The starting design was a 66-residue minibinder that rested its second and third helices, and the loop between them, against strands and loops of a JAB domain-containing protein from Pseudomonadota.

Target sequence: MKVEFTQPLRARMRQALAKARRREIGGILMAEQVEAGHFRLADFTIDEVTGSAAHFVRSVEHHHRALDRFYEETASDFVRFNYLGEWHSHPNHLPIPSSTDLASMQDLVEGERDIPFAMLLIVRTAWWRRLLLSATLFQRGAPPEPIEIIDGAKGNQT

Starting binder: SRLARELMAAIRRALAAAGGDQEARGKLKLMLRFFEQNVMESDEIPEYREIVRQIEEELARILRSR

The binder's F34 sat among the target's L94, P95, I96, L132 and L133, with binder K27 reaching toward target S99 on one side and binder E47 toward target W127 on the other. All structures and outcomes here are computed predictions, untested by experiment. Every change was made to the binder.

## Round 1: K27→T + Q37→E

K27 hydrogen-bonded to target S99 and touched L102, while Q37 lay against target I149. The pair scored below the start and was dropped. T27 had no consistent partner, and E37 only grazed target I147 and E148. Threonine's shorter reach or two neighbouring negative charges could explain the loss.

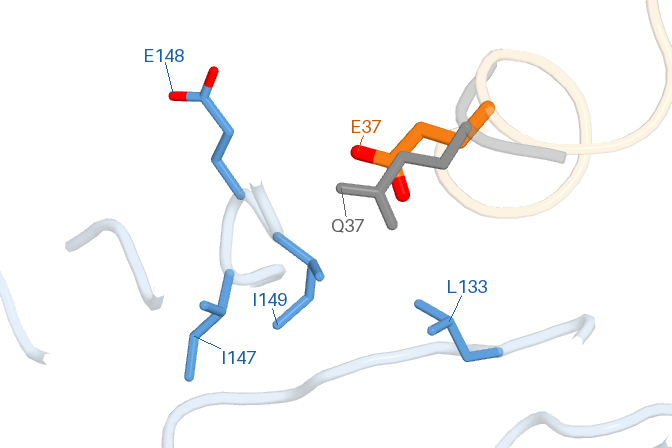
Q37→E near target L133, I147, E148 and I149, with the old side chain gray, the new one orange and target residues blue. Dashes in these pictures mark polar contacts in a single prediction; the discussion ignores those that don't recur across predictions.

## Round 2: L30→A

L30 rested on target P97, T136 and P146. Alanine was predicted to be advantageous, making this the running best. A30 met target I96 and P97, and binder E23 gained a hydrogen bond to target S99. The smaller side chain may have let helix 2 settle more comfortably.

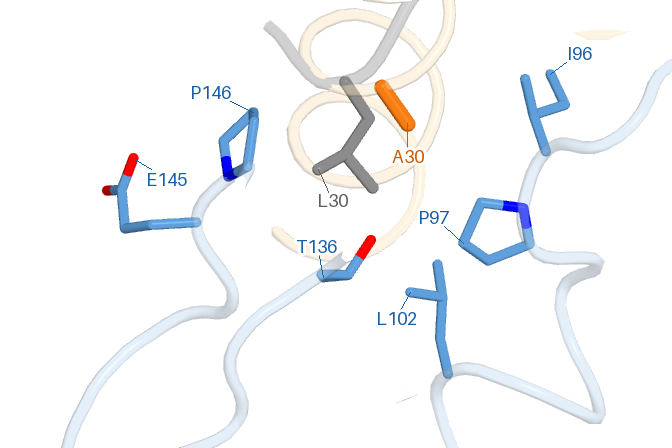
L30→A among target I96, P97, T136 and P146.

## Round 3: G26→S + I55→G

G26 skimmed target L102, and I55 leaned on target L94. The variant scored above the running best, so both changes were kept. S26 contacted target L102 and P144. G55 hardly reached L94, but binder M31 and F34 picked up contact with it. Either filling a gap at 26 or freeing space at 55 could have helped.

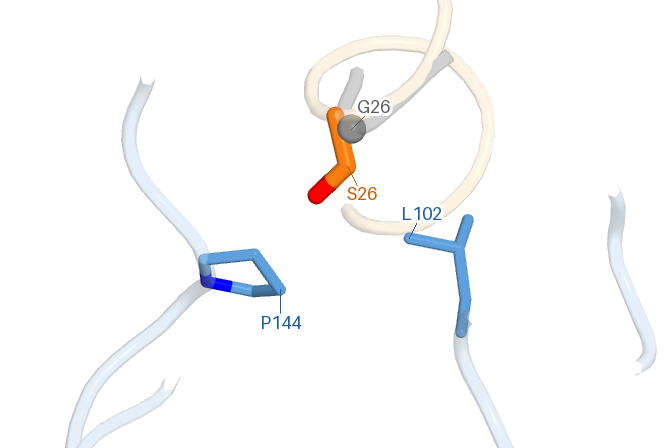
G26→S beside target L102 and P144.

## Round 4: I51→L + G55→K

I51 lay against target R124, while G55 was just within reach of target L94. These changes were predicted to be severely damaging and were discarded. The binder could no longer be placed reliably, leaving no contacts to explain why.

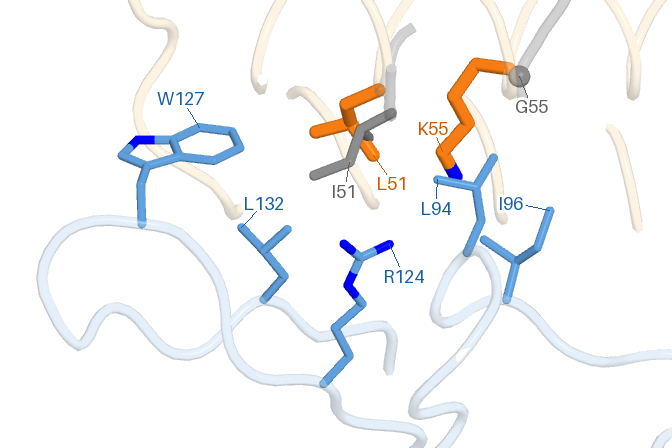
I51→L + G55→K with target L94, I96, R124, W127 and L132.

## Round 5: E23→R + E47→R

E23 hydrogen-bonded to target S99. E47 formed a salt bridge with target R124, touched A126 and bonded to the W127 backbone. Reversing both charges was expected to reduce affinity, and the running best stood. R23 only brushed the target. R47 bonded to the A126 backbone and touched W127, but a positive side chain could not replace the salt bridge, which plausibly contributed.

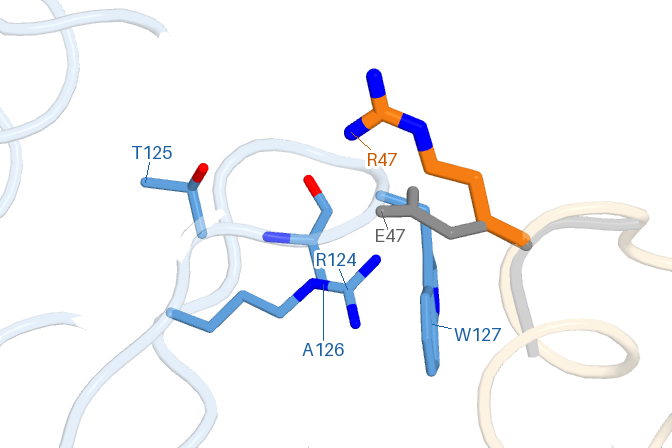
E47→R beside target R124, T125, A126 and W127.

## Round 6: A30→Y

A30 was tucked against target I96. Tyrosine scored far below the running best and was rejected. It reached target P97, L102, T136 and P146 and bonded to the P144 backbone, yet binder S26 lost its packing and K27 its hydrogen bond to target S99. The ring probably made room for itself by displacing helix 2.

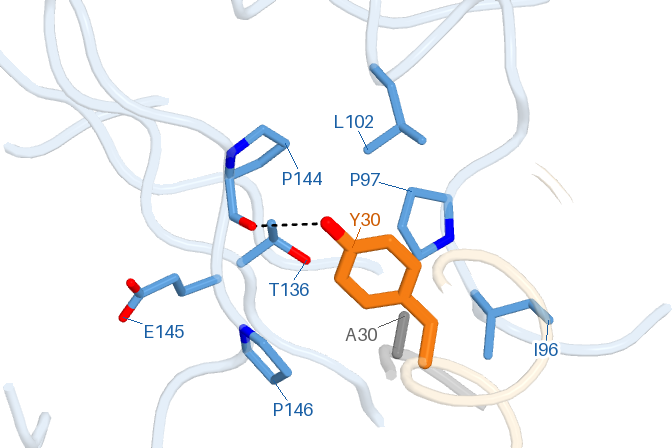
A30→Y among target P97, L102, T136, P144 and P146.

## Round 7: V39→W + G55→F

The V39 backbone hydrogen-bonded to target R130, and G55 sat at the edge of target L94. Predicted to be damaging, the pair was set aside. W39 scarcely met R130. F55 covered target L94, P95 and I96, while binder M31 and F34 lost L94, suggesting competition for a surface already in use.

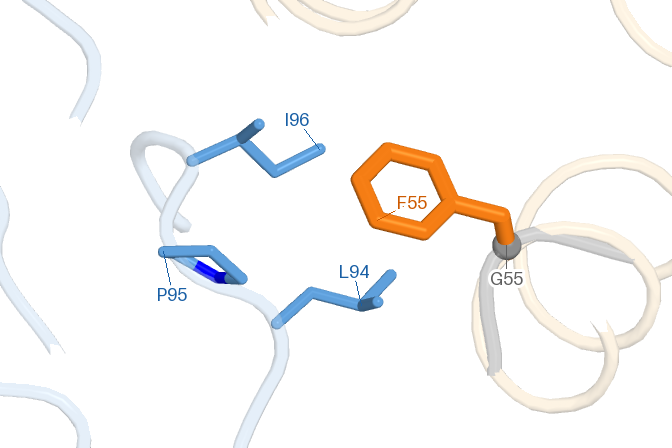
G55→F beside target L94, P95 and I96.

## Round 8: I45→K

I45, in the binder's loop, touched target W127. Lysine was predicted to be tolerated, with no clear gain, so isoleucine stayed. K45 found no lasting contact and binder E47 lost its salt bridge, but a hydrogen bond from binder Q54 to target R124 may have helped compensate.

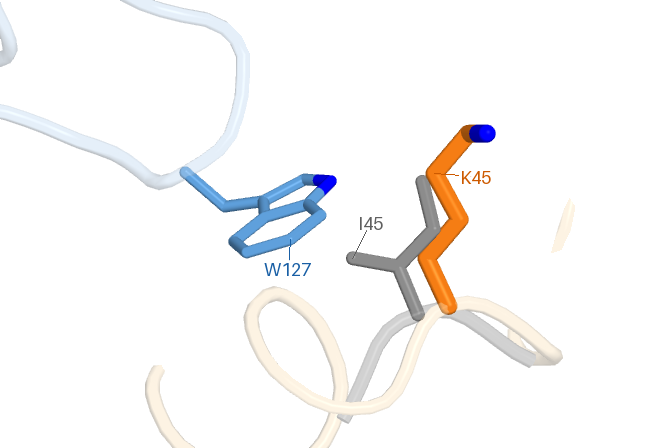
I45→K next to target W127.

## Round 9: A30→I + N38→H

A30 touched target I96, while N38 rested on target L132 and bonded to the L133 backbone. Together the changes were expected to enhance affinity, and both were carried forward. I30 spanned target I96, P97 and T136. H38 kept the backbone bond and added packing against L133. Modestly fuller packing at either position could account for the gain.

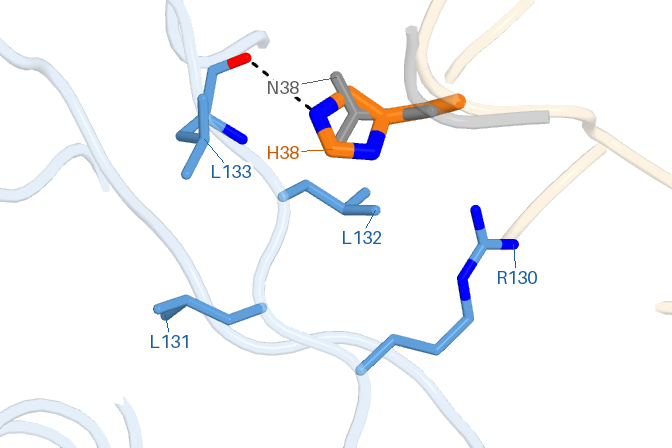
N38→H alongside target R130, L131, L132 and L133.

## Round 10: E23→I + I30→F

E23 now only grazed target S99, and I30 sat on target I96, P97 and T136. This variant scored far below the running best and went no further. I23 had no steady partner. F30 spread onto target P144, E145 and P146, while binder S26 lost its hold on P144. The resemblance to tyrosine points to aromatic bulk, although the other change may have contributed.

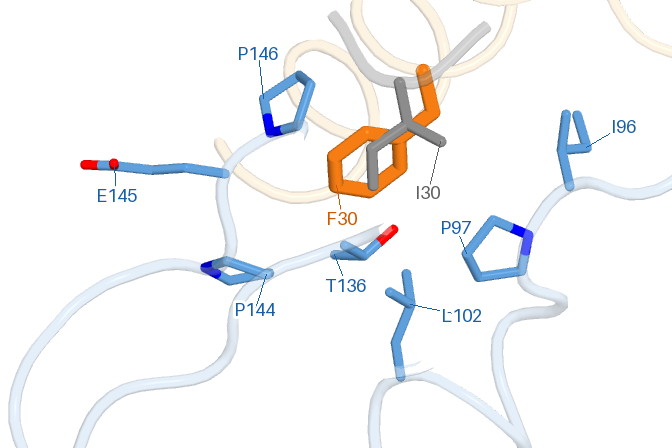
I30→F among target I96, P97, T136, P144 and P146.

## Round 11: Q37→K + E58→Q

Q37 lightly touched target L133 and I149, as E58 did target L94 and I96. Predicted affinity was essentially unchanged, and neither change was kept. K37 bonded to the I149 backbone but approached the target's positively charged R10, effects that may have cancelled. Q58 remained peripheral.

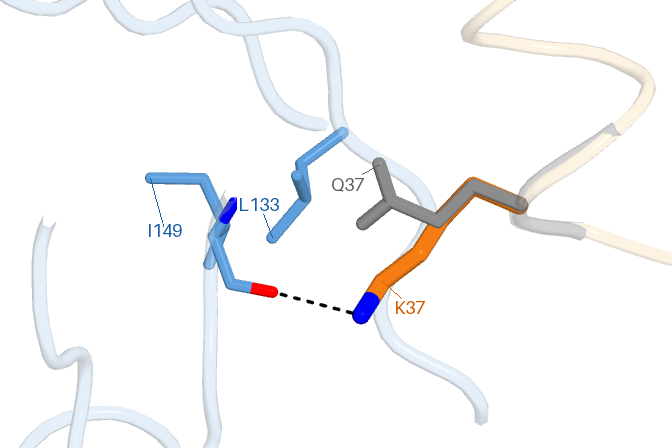
Q37→K near target L133 and I149.

## Round 12: R33→Y + E47→H

R33 lay on target P146 and bonded to the I147 backbone, while E47 engaged target R124, A126 and W127. The combination was predicted to be damaging and was dropped. Y33 packed along target P146, I147 and E148, and H47 touched W127. That packing apparently could not repay the loss of the salt bridge and backbone hydrogen bonds.

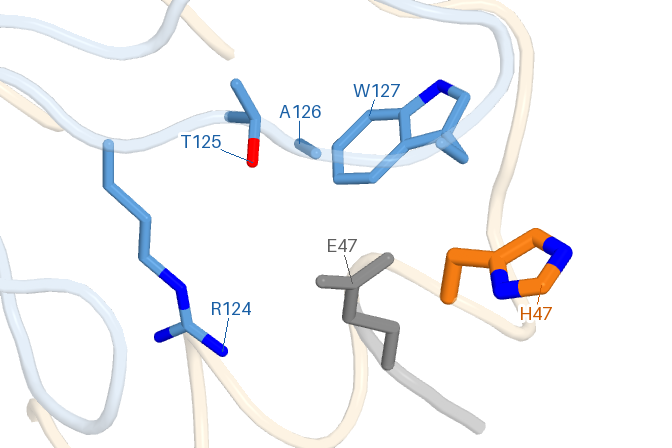
E47→H beside target R124, T125, A126 and W127.

## Round 13: F34→V + H38→I

F34 filled the target's hydrophobic patch around L94 and L132, and H38 held target L132 and L133. The variant scored about level with the running best, which was retained. V34 touched target P95 and S134, while I38 lost the backbone bond. New target contacts from binder Q22 and E23 may have offset the thinner centre.

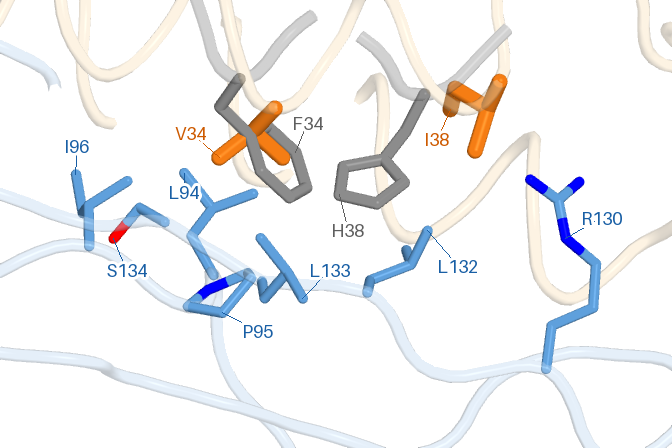
F34→V + H38→I with target L94, P95, L132, L133 and S134.

## Round 14: K29→H

K29 made a salt bridge with target E145 and rested on P146. Histidine was predicted to be tolerated but was not adopted. It kept the P146 contact without the salt bridge, suggesting that this charge pair added little.

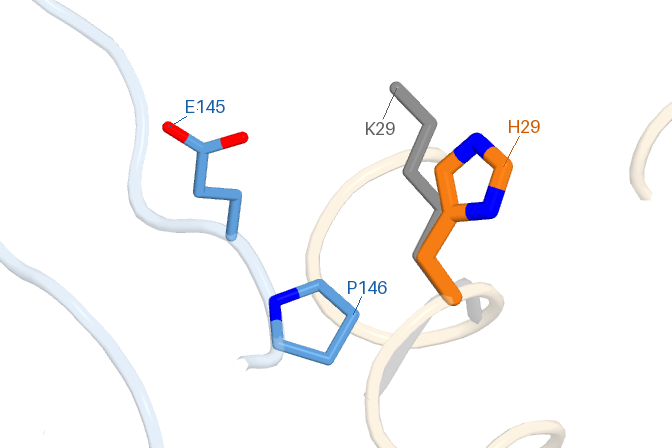
K29→H beside target E145 and P146.

## Round 15: V39→Y + E47→W

V39 bonded through its backbone to target R130, and E47 paired with target R124 beside A126 and W127. Little effect on affinity was expected, so the running best stayed. Y39 made no regular contact, but W47 covered target A126, W127, R130 and L132. Its broad ring may have made up for the lost polar bonds.

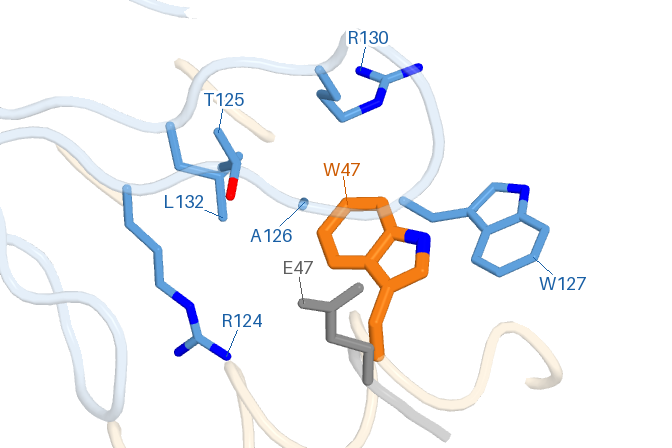
E47→W among target R124, A126, W127, R130 and L132.

## Round 16: F34→Y + Q54→L

F34 occupied the hydrophobic patch, while Q54 touched target H93 and bonded to the backbones of N92 and L94. The pair scored below the running best and was not kept. Y34 lost target L94 and L132, and L54 touched H93 and L94 without hydrogen bonds. Those missing bonds, or a hydroxyl in nonpolar surroundings, could be responsible.

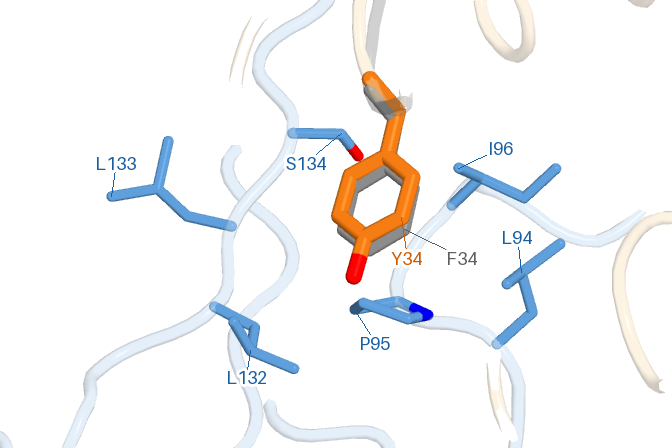
F34→Y among target L94, P95, I96, L132 and L133.

## The overall best design

The round 9 design, carrying G26→S + L30→I + N38→H + I55→G, scored far above the start and had a confidently predicted interface.

Final binder: SRLARELMAAIRRALAAAGGDQEARSKLKIMLRFFEQHVMESDEIPEYREIVRQGEEELARILRSR

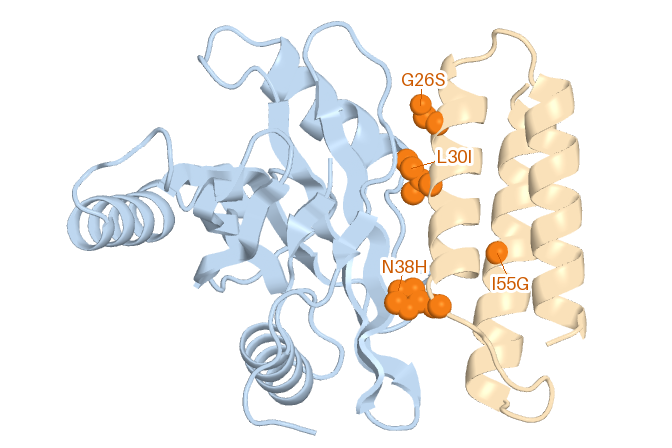
The whole final complex, with the target pale blue, the binder pale orange and side chains that differ from the start as orange spheres.

## What this target wants

On binder helix 2, the predictions favor a compact nonpolar residue at 30, facing target I96 and P97. Alanine scored above leucine, and isoleucine did better still when paired with H38. The best design flanked it with serine at 26, bonding to target P144, lysine at 27, reaching target S99, and phenylalanine at 34 on the hydrophobic patch. Histidine at 38 both packed and hydrogen-bonded, although valine at 34 with isoleucine at 38 was tolerated.

On helix 3, the favored combination was glutamate at 47 and isoleucine at 51 against target R124, glutamine at 54 to bond to the target's backbone, and glycine at 55. These preferences came from paired changes and are less certain. Binder positions 29, 45 and 58 appeared more forgiving, and tryptophan was tolerated at 47.

The predictions argue against arginine or histidine at 47 and large side chains at 55, again from paired changes. The clearest thing to avoid is an aromatic ring at 30, which touched more of the target but cost its neighbours their contacts.